The binder covered a patch of strands, loops and short helical stretches, rich in charged side chains, on a ChsH2 C-terminal OB-fold domain-containing protein from Actinomycetes. All structures and binding outcomes here were computed, not measured.

Target sequence: MSEQKVSRLGPWVERPFPPLLPEIVPFWEGLRRHEFRLVKCRRCGACYYPYTVCVRHADIPDFDEMEWAPTSGRGTVFAHLTVHKVVDPAFQPDLPYVLALIELDEGPLFATRIVDCDPQDVRIGRRAAVKYHDVPGQDRTLPFFVLQD

Starting antibody Fv: VH: DVQLQESGPSLVKPSQTLSLTCSVTGDSVSSGGWSWIRKFPGNRLEYMGYVNYKGRAYYNPSLKSRISITRDTSKNQYYLDLNSVTTEDTATYYCANLALDYWGQGTLVTVSA VL: DIVLTQSPATLSVTPGNSVSLSCRASQSISKQLHWYQQKSHESPRLLIKYASKLVSGIPSRFSGSGSGTDFTLSINSVETEDFGMYFCQQSLIDPETFGGGTKLEIK

Predicted complex (target, then binder):
């Protein structure tokens, strides 16, 4: 078998997208502009994903200072696993692929795929950055991550 | 109730580092986010960056190679360092909270030989 | 960068009349648009946050509207203390940016 297999995005095959919930529309709008947006507390700068009221101000009635903000799109691998087999044919060309939780520099954990690497190079503590995948023929962009350094 | 006050030199020579201090009263530096903004001659405002409640800083990309924003929670102060200044950095510098509803009075810094 | 274009650059008004100031964004910024007043030798003062939310302590003659790319600050029955510069500022898209300002002056 080829030893050149790497975790990469295979040829794009149509597949379901995550639901577009109204409260996270700005996140997806940001991705189409190649921006990684988080929800930020305007008072203290704490960031959240996908959306919540600031934990530090949760006891203030009608706290209204949460806003979407541009962020680094960078983080550290917190957890990962390599997927070797899937049922859905749309994902077969991507195998083997790495699912990961990225601890973003801004604090939140973000679930994604790590692409363009040997899965054996993915280790807890590795630096990673967002790679924007513009879906061919559609007005959608998906946030994958790639290893840094 | 929150008050901010800028301090530092009013004249800096080109190629030097501009260093400013913001003293905060009425709130703890460790509990909030804190910004630097400057206003150029001609009334153009530029958001320079901020430091969050954990001390992590975020910078305007146009300044990223030259700017540093830090804080000292024991003194309840935060700081701006802008390296390698030129005459184009002449501006009034403001400290403000992250929400920009509390501002210092501003300090004019002139960069001149 | 998101360009915020304020118009007119100068607005001359007789006290007692009402005015509207425009801020137009080069891309949608949803409702993350804020309005500031700056008088001579003073620091900026936040008037309106999130397009339409009046800040506590600001007179009710100030109001804001808009979403997306087109925003308006309205002053009903301008008073003599209202003359000065007005800036819009967006907080959605990095880097955050300010408009070029509108000078409100006595006619």
């Amino acid at each position: 078998m080829s030893e050149q297999k790497v975790s990469r995005l295979g040829p794009w095959v149509e597949r379901p997208f995550p639901p577009l919930l109204p409260e996270i529309v700005p996140f997806w709008e940001g991705l189409r502009r190649h921006e990684f947006r988080l929800v930020k507390c305007r008072r203290c700068g704490a960031c959240y994903y996908p959306y919540t009221v600031c934990v530090r101000h949760a006891d203030i009635p009608d706290f209204d200072e949460m806003e979407w903000a541009p962020t680094s799109g960078r983080g550290t691998v917190f957890a990962h696993l390599t997927v070797h087999k899937v049922v859905d044919p749309a994902f077969q060309p991507d195998l083997p692929y790495v699912l990961a939780l990225i601890e973003l520099d801004e604090g939140p954990l973000f679930a994604t795929r790590i692409v363009d690497c040997d899965p054996q190079d993915v280790r807890i503590g590795r630096r990673a950055a967002v790679k924007y995948h513009d879906v061919p023929g559609q007005d959608r962009t998906l946030p994958f991550f790639v290893l840094q350094d | 109730d929150v008050q901010l006050q800028e301090s530092g030199p009013s004249l800096v020579k080109p190629s030097q580092t501009l260093s400013l201090t913001c003293s905060v009263t009425g709130d703890s530096v460790s509990s909030g986010g804190w910004s630097w903004i400057r206003k150029f001659p001609g009334n153009r405002l530029e958001y320079m960056g901020y430091v969050n409640y954990k001390g992590r800083a975020y910078y305007n990309p146009s300044l990223k190679s030259r700017i540093s924003i830090t804080r000292d929670t024991s003194k309840n102060q935060y700081y701006l360092d802008l390296n390698s200044v030129t005459t184009e950095d002449t501006a009034t510098y403001y400290c403000a909270n992250l929400a920009l509803d509390y501002w210092g009075q501003g300090t004019l810094v002139t960069v001149s030989a | 960068d998101i360009v915020l274009t304020q118009s007119p650059a100068t607005l001359s008004v007789t006290p007692g009349n009402s005015v509207s100031l425009s801020c137009r964004a080069s891309q949608s910024i949803s409702k993350q648009l804020h309005w500031y007043q700056q008088k001579s030798h003073e620091s900026p003062r936040l008037l309106i946050k999130y397009a339409s939310k009046l800040v506590s302590g600001i007179p009710s003659r100030f109001s804001g509207s808009g979403s997306g790319t087109d925003f308006t600050l309205s002053i009903n029955s301008v008073e003599t203390e209202d003359f000065g510069m007005y800036f819009c500022q967006q907080s959605l898209i990095d880097p955050e940016t300010f408009g070029g300002g509108t000078k409100l002056e006595i006619k």

Binder residues are marked HC (heavy chain) or LC (light chain) and numbered sequentially along each chain; unmarked residues belong to the target. At the start, the HC lay along Lys40 to Ala46, including the loop bearing Arg42 and Arg43, while the LC covered Asp64 to Pro70. Each round mutated the parent, the best design up to that point.

## Round 1: LC 92 and 96

Owing to LC leucine 92 to isoleucine and LC glutamate 96 to phenylalanine, the predicted complex weakened greatly. In the parent, LC Leu92 rested against Arg37 and Trp68, and LC Glu96 formed a salt bridge with Arg42. The variant could not be placed reliably. Losing that charge pair was a plausible cause, though the mutations were not separated.

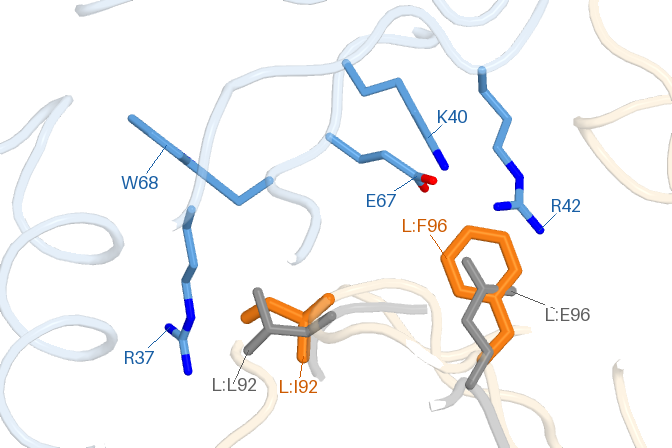
LC leucine 92 to isoleucine and glutamate 96 to phenylalanine, overlaid on the parent's pose near Arg37, Arg42 and Trp68, with old side chains gray, new ones orange and target residues blue. Only one of the repeated predictions is pictured each time, with dashes for its possible hydrogen bonds; the text counts only contacts that most of the models share.

## Round 2: HC 32 and LC 92

HC glycine 32 to methionine with LC leucine 92 to phenylalanine appeared beneficial to predicted binding. HC Gly32 had only grazed Arg43 and Cys44, whereas methionine reached Arg43 and His57, and HC Leu98 also settled against Arg43. LC Phe92 touched Arg37 and Trp68 more lightly than leucine had. The new HC packing offered the readier explanation, but neither mutation was tested alone. This variant became the parent.

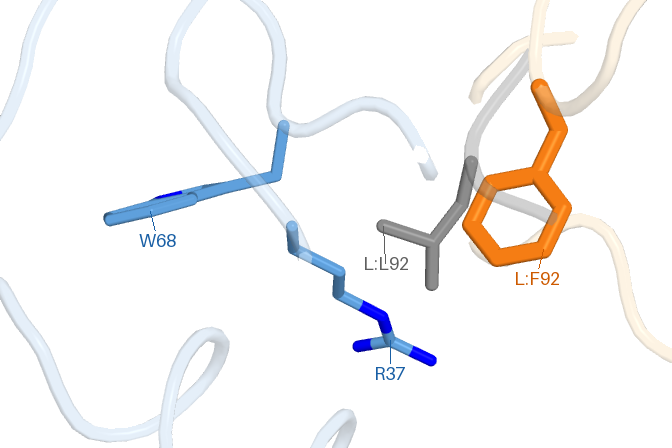
LC leucine 92 to phenylalanine beside Arg37 and Trp68.

## Round 3: HC 33 and LC 94

When HC glycine 33 to tryptophan and LC aspartate 94 to leucine were modeled, the complex was strongly destabilized. HC Gly33 had made a main-chain hydrogen bond with Arg43, while LC Asp94 had only brushed Lys40. No dependable pose emerged. A bulky ring where two backbones met could have forced them apart.

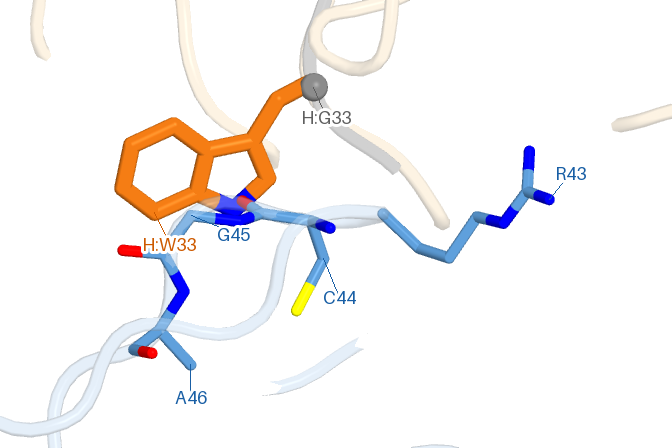
HC glycine 33 to tryptophan, overlaid on the parent's pose near Arg43 to Ala46.

## Round 4: HC 56

HC arginine 56 to valine gave a binder likely much tighter than the parent. The arginine had lain against Asp105 and hydrogen-bonded to its backbone; valine made no lasting contact. Elsewhere, HC Tyr50 gained packing and a hydrogen bond with Lys40, and HC Ala99 gained a hydrogen bond to Arg42, although some LC contacts with Glu67 and Pro70 lapsed. Removing a long, charged side chain perhaps let the HC seat better. The mutation was kept.

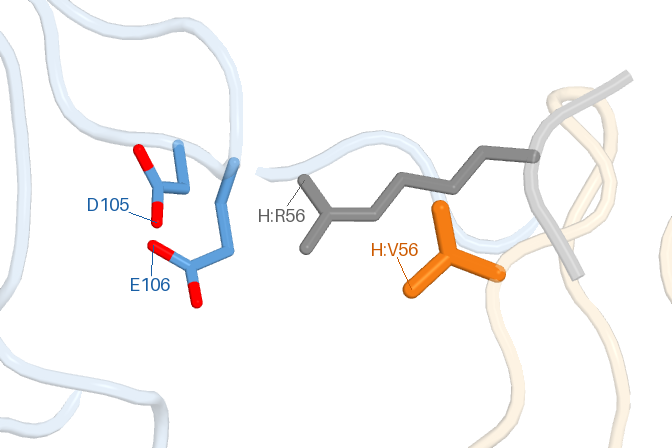
HC arginine 56 to valine, with Asp105 and Glu106.

## Round 5: HC 99 and LC 91

Next came HC alanine 99 to leucine and LC serine 91 to threonine, and the result was predicted to bind more loosely than the parent. Both positions kept their contacts with Arg42, and HC Leu99 also reached Arg43. However, Arg42 lost its hydrogen bond with LC His34 and its salt bridge with LC Glu96, and LC Lys31 parted from Asp64. Extra bulk around Arg42 may have displaced its polar partners.

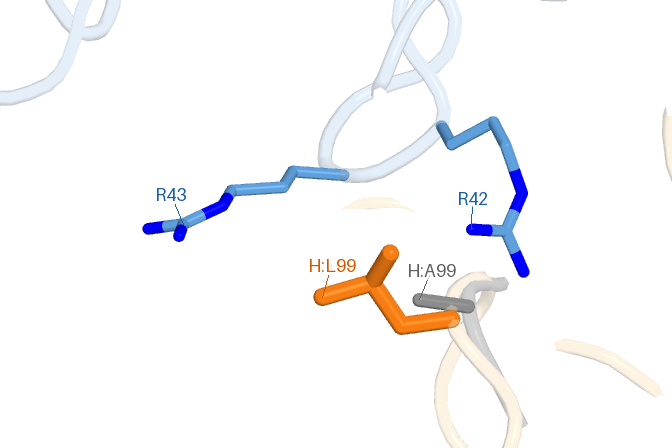
HC alanine 99 to leucine beside Arg42 and Arg43.

## Round 6: HC 32 and LC 92

With HC methionine 32 to glycine and LC phenylalanine 92 to leucine, the modeled complex weakened sharply. These reversions undid round 2 and removed the HC 32 packing against Arg43 and His57. In this parent, LC Phe92 lay against Pro26 and made a main-chain hydrogen bond with Trp68; leucine only skimmed the surface. The pair evidently still mattered, though each residue's share remained unknown.

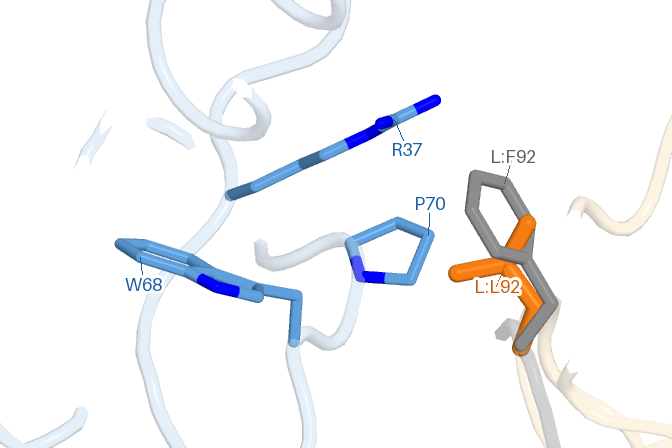
LC phenylalanine 92 to leucine near Arg37, Trp68 and Pro70, with the parent overlaid on the new pose.

## Round 7: HC 33 and LC 31

HC glycine 33 to tyrosine with LC lysine 31 to asparagine appeared highly detrimental to predicted binding. The parent had a backbone hydrogen bond from HC Gly33 to Arg43 and a salt bridge from LC Lys31 to Asp64. The variant found no convincing placement. Crowding by the ring, loss of the positive charge, or both could have been responsible.

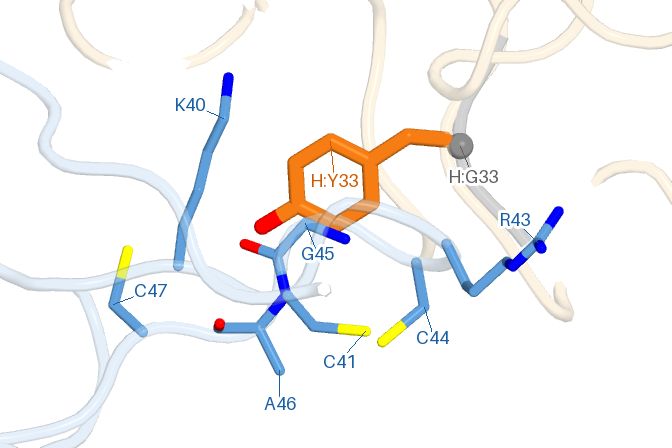
HC glycine 33 to tyrosine, overlaid on the parent's pose near Lys40, Cys41 and Arg43 to Cys47.

## Round 8: LC 49 and 92

Modeling LC lysine 49 to glutamate and LC phenylalanine 92 to arginine left the complex far less stable. At framework position LC 49, the swap looked attractive, replacing a like-charge approach to Arg43 with a salt bridge to Arg42. But LC Arg92 scarcely met Pro26 or Trp68, and the links from LC Lys31 to Asp64 and LC His34 to Arg42 disappeared. The new salt bridge apparently could not offset these losses.

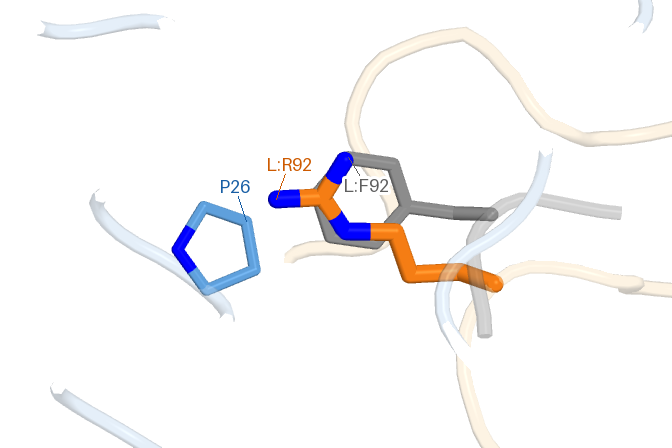
LC phenylalanine 92 to arginine beside Pro26.

## Round 9: HC 31 and LC 92

HC serine 31 to aspartate with LC phenylalanine 92 to serine yielded a binder expected to be much looser than the parent. HC Asp31 kept the backbone hydrogen bond to the target's Arg56 and added a salt bridge, while LC Lys49 paired with Asp64 and Glu65. LC Ser92, however, lost the Pro26 packing and the Trp68 hydrogen bond, and HC packing on His57, Lys40 and Arg43 diminished. Again, added charge pairs seemed a poor trade for close fit.

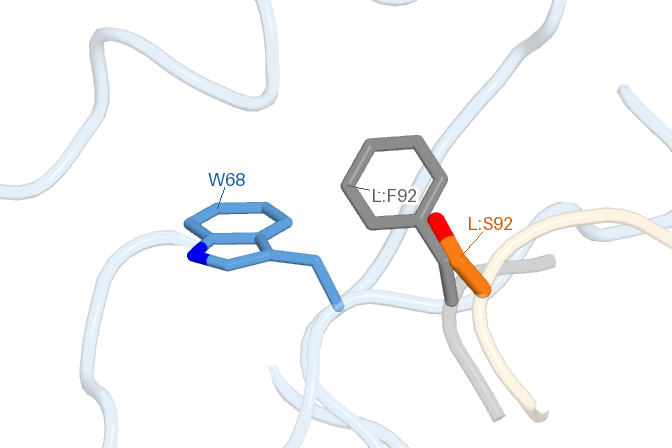
LC phenylalanine 92 to serine beside Trp68, with the parent overlaid on the new pose.

## Round 10: HC 54

HC lysine 54 to asparagine was evaluated alone, and predicted binding was weaker than the parent's. Neither residue touched the target consistently. Hydrogen bonds from LC Gln32 to Met66 and LC His34 to Arg42 were lost, but the contacts did not explain how this mutation acted.

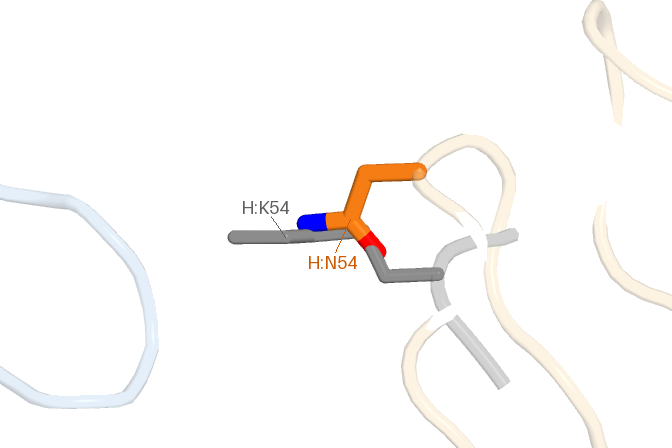
HC lysine 54 to asparagine, with no target residue close enough to draw.

## Round 11: HC 33

HC glycine 33 to tryptophan, now by itself, weakened the predicted complex severely. As in rounds 3 and 7, there was no trustworthy pose. This time tryptophan alone sufficed, supporting the inference that the close backbone approach to Arg43 left no room for an aromatic ring.

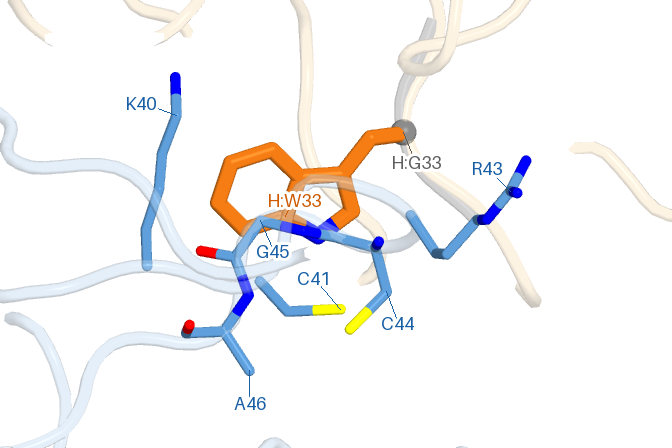
HC glycine 33 to tryptophan, overlaid on the parent's pose near Lys40, Cys41 and Arg43 to Ala46.

## Round 12: LC 32 and 94

LC glutamine 32 to lysine with LC aspartate 94 to tryptophan appeared to benefit computed binding. LC Lys32 kept the Asp64 packing and the hydrogen bond to Met66's backbone, but lost the one to Asp64's. LC Trp94 gave up a salt bridge with Lys40 and escaped a like-charge approach to Glu67, gaining a backbone hydrogen bond there while retaining the Trp68 and Ala69 contacts. HC Leu98 also reached Cys44. Both mutations made the LC less negative opposite an acidic stretch, which may have helped. They were carried forward together.

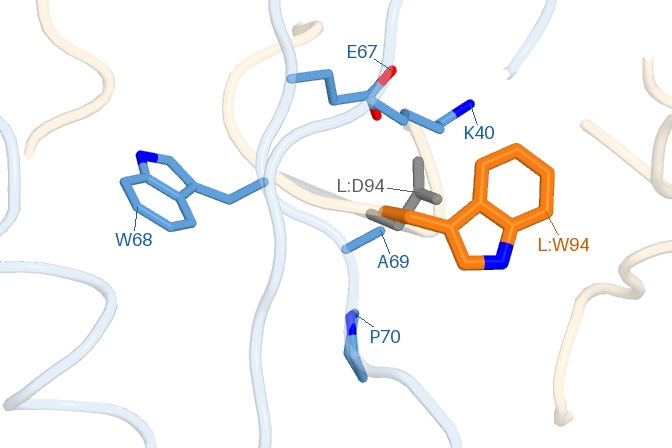
LC aspartate 94 to tryptophan among Lys40 and Glu67 to Pro70.

## Round 13: HC 98 and LC 32

When HC leucine 98 to glycine and LC lysine 32 to glutamate were modeled, the complex was greatly destabilized. HC Leu98 had spanned Arg42, Arg43 and Cys44; glycine hardly reached Arg42, and neighboring HC Ala99 lost its packing and main-chain pairing there. LC Glu32 lost the Met66 hydrogen bond and barely met Asp64, plausibly through repulsion. Either mutation could have accounted for the decline.

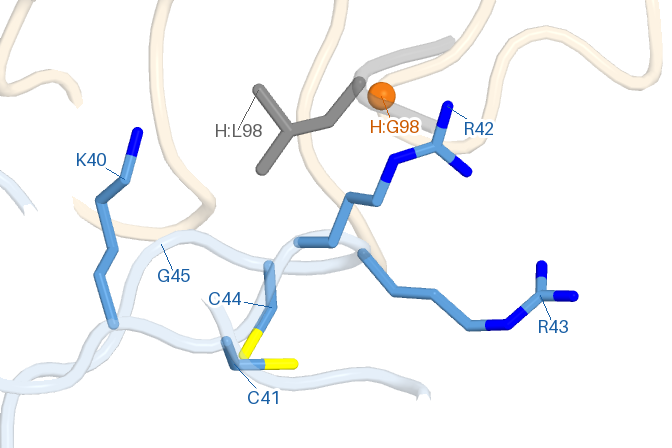
HC leucine 98 to glycine beside Lys40 to Gly45.

## Round 14: HC 31 and 99

HC serine 31 to asparagine with HC alanine 99 to aspartate gave a binder likely far looser than the parent. Both positions retained their contacts, with the target's Arg56 and Arg42 respectively, and LC Gln89 gained a hydrogen bond to Arg42. HC Asp99, however, put a negative charge near Glu65, a possible cause that this pair could not isolate.

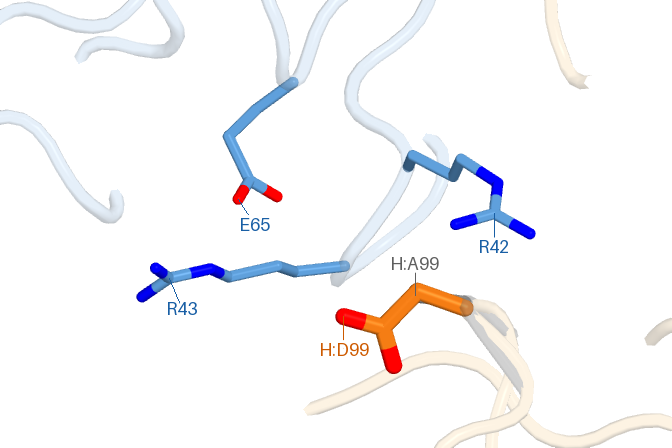
HC alanine 99 to aspartate near Arg42, Arg43 and Glu65.

## Round 15: LC 96

The mutation evaluated was LC glutamate 96 to methionine, and predicted binding fell far below the parent's. The glutamate had bridged to Arg42 while lying against the like-charged Glu67. Without it, no credible pose was found. Together with round 1, this suggested that balancing Arg42's charge outweighed any repulsion from Glu67.

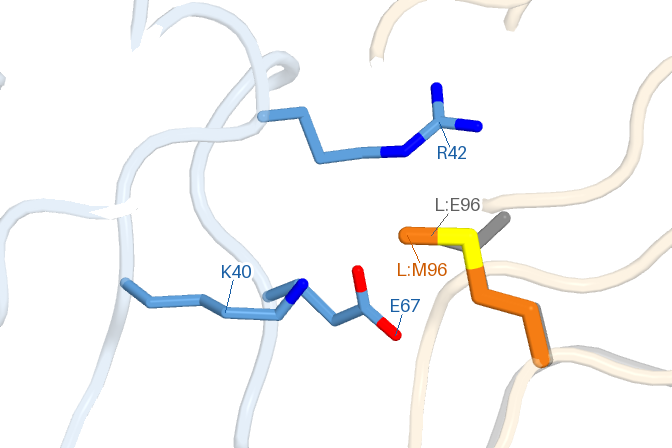
LC glutamate 96 to methionine, overlaid on the parent's pose near Lys40, Arg42 and Glu67.

## The resulting design

The best design came from round 12 and was predicted to bind far better than the start, with a confidently modeled interface. It carried HC Met32 and Val56, and LC Lys32, Phe92 and Trp94.

Final sequence: VH: DVQLQESGPSLVKPSQTLSLTCSVTGDSVSSMGWSWIRKFPGNRLEYMGYVNYKGVAYYNPSLKSRISITRDTSKNQYYLDLNSVTTEDTATYYCANLALDYWGQGTLVTVSA VL: DIVLTQSPATLSVTPGNSVSLSCRASQSISKKLHWYQQKSHESPRLLIKYASKLVSGIPSRFSGSGSGTDFTLSINSVETEDFGMYFCQQSFIWPETFGGGTKLEIK

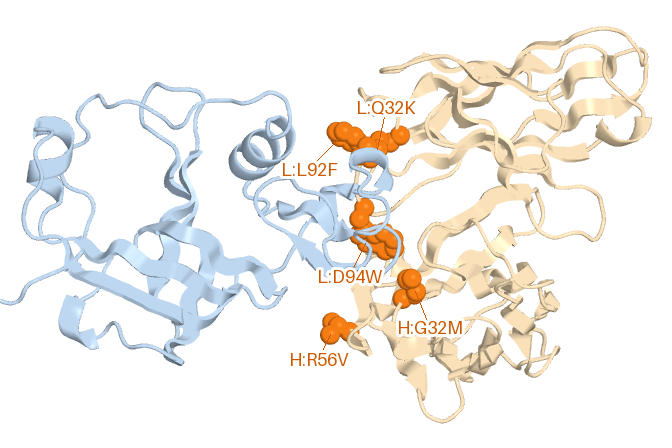
The whole final complex, with the target pale blue, the binder pale orange and side chains that differ from the start as orange spheres.

The predictions favored a close fit around the Arg42 to Cys44 loop: glycine at HC 33, hydrophobic side chains at HC 32 and 98, small residues at HC 99 and LC 91, and glutamate at LC 96 to pair with Arg42. Along Asp64 to Pro70, they favored lysines at LC 31 and 32 and aromatics at LC 92 and 94, whose backbones bonded to Trp68. At the edge, valine was preferred to arginine at HC 56, and lysine to asparagine at HC 54. Only the preferences at HC 33, 54 and 56 and LC 96 rested on single mutations.

The predictions argued against rings at HC 33 and hydrophobic replacements for LC Glu96. More tentatively, they disfavored extra bulk around Arg42, new acidic residues facing Asp64 and Glu65, and salt bridges gained at the expense of packing.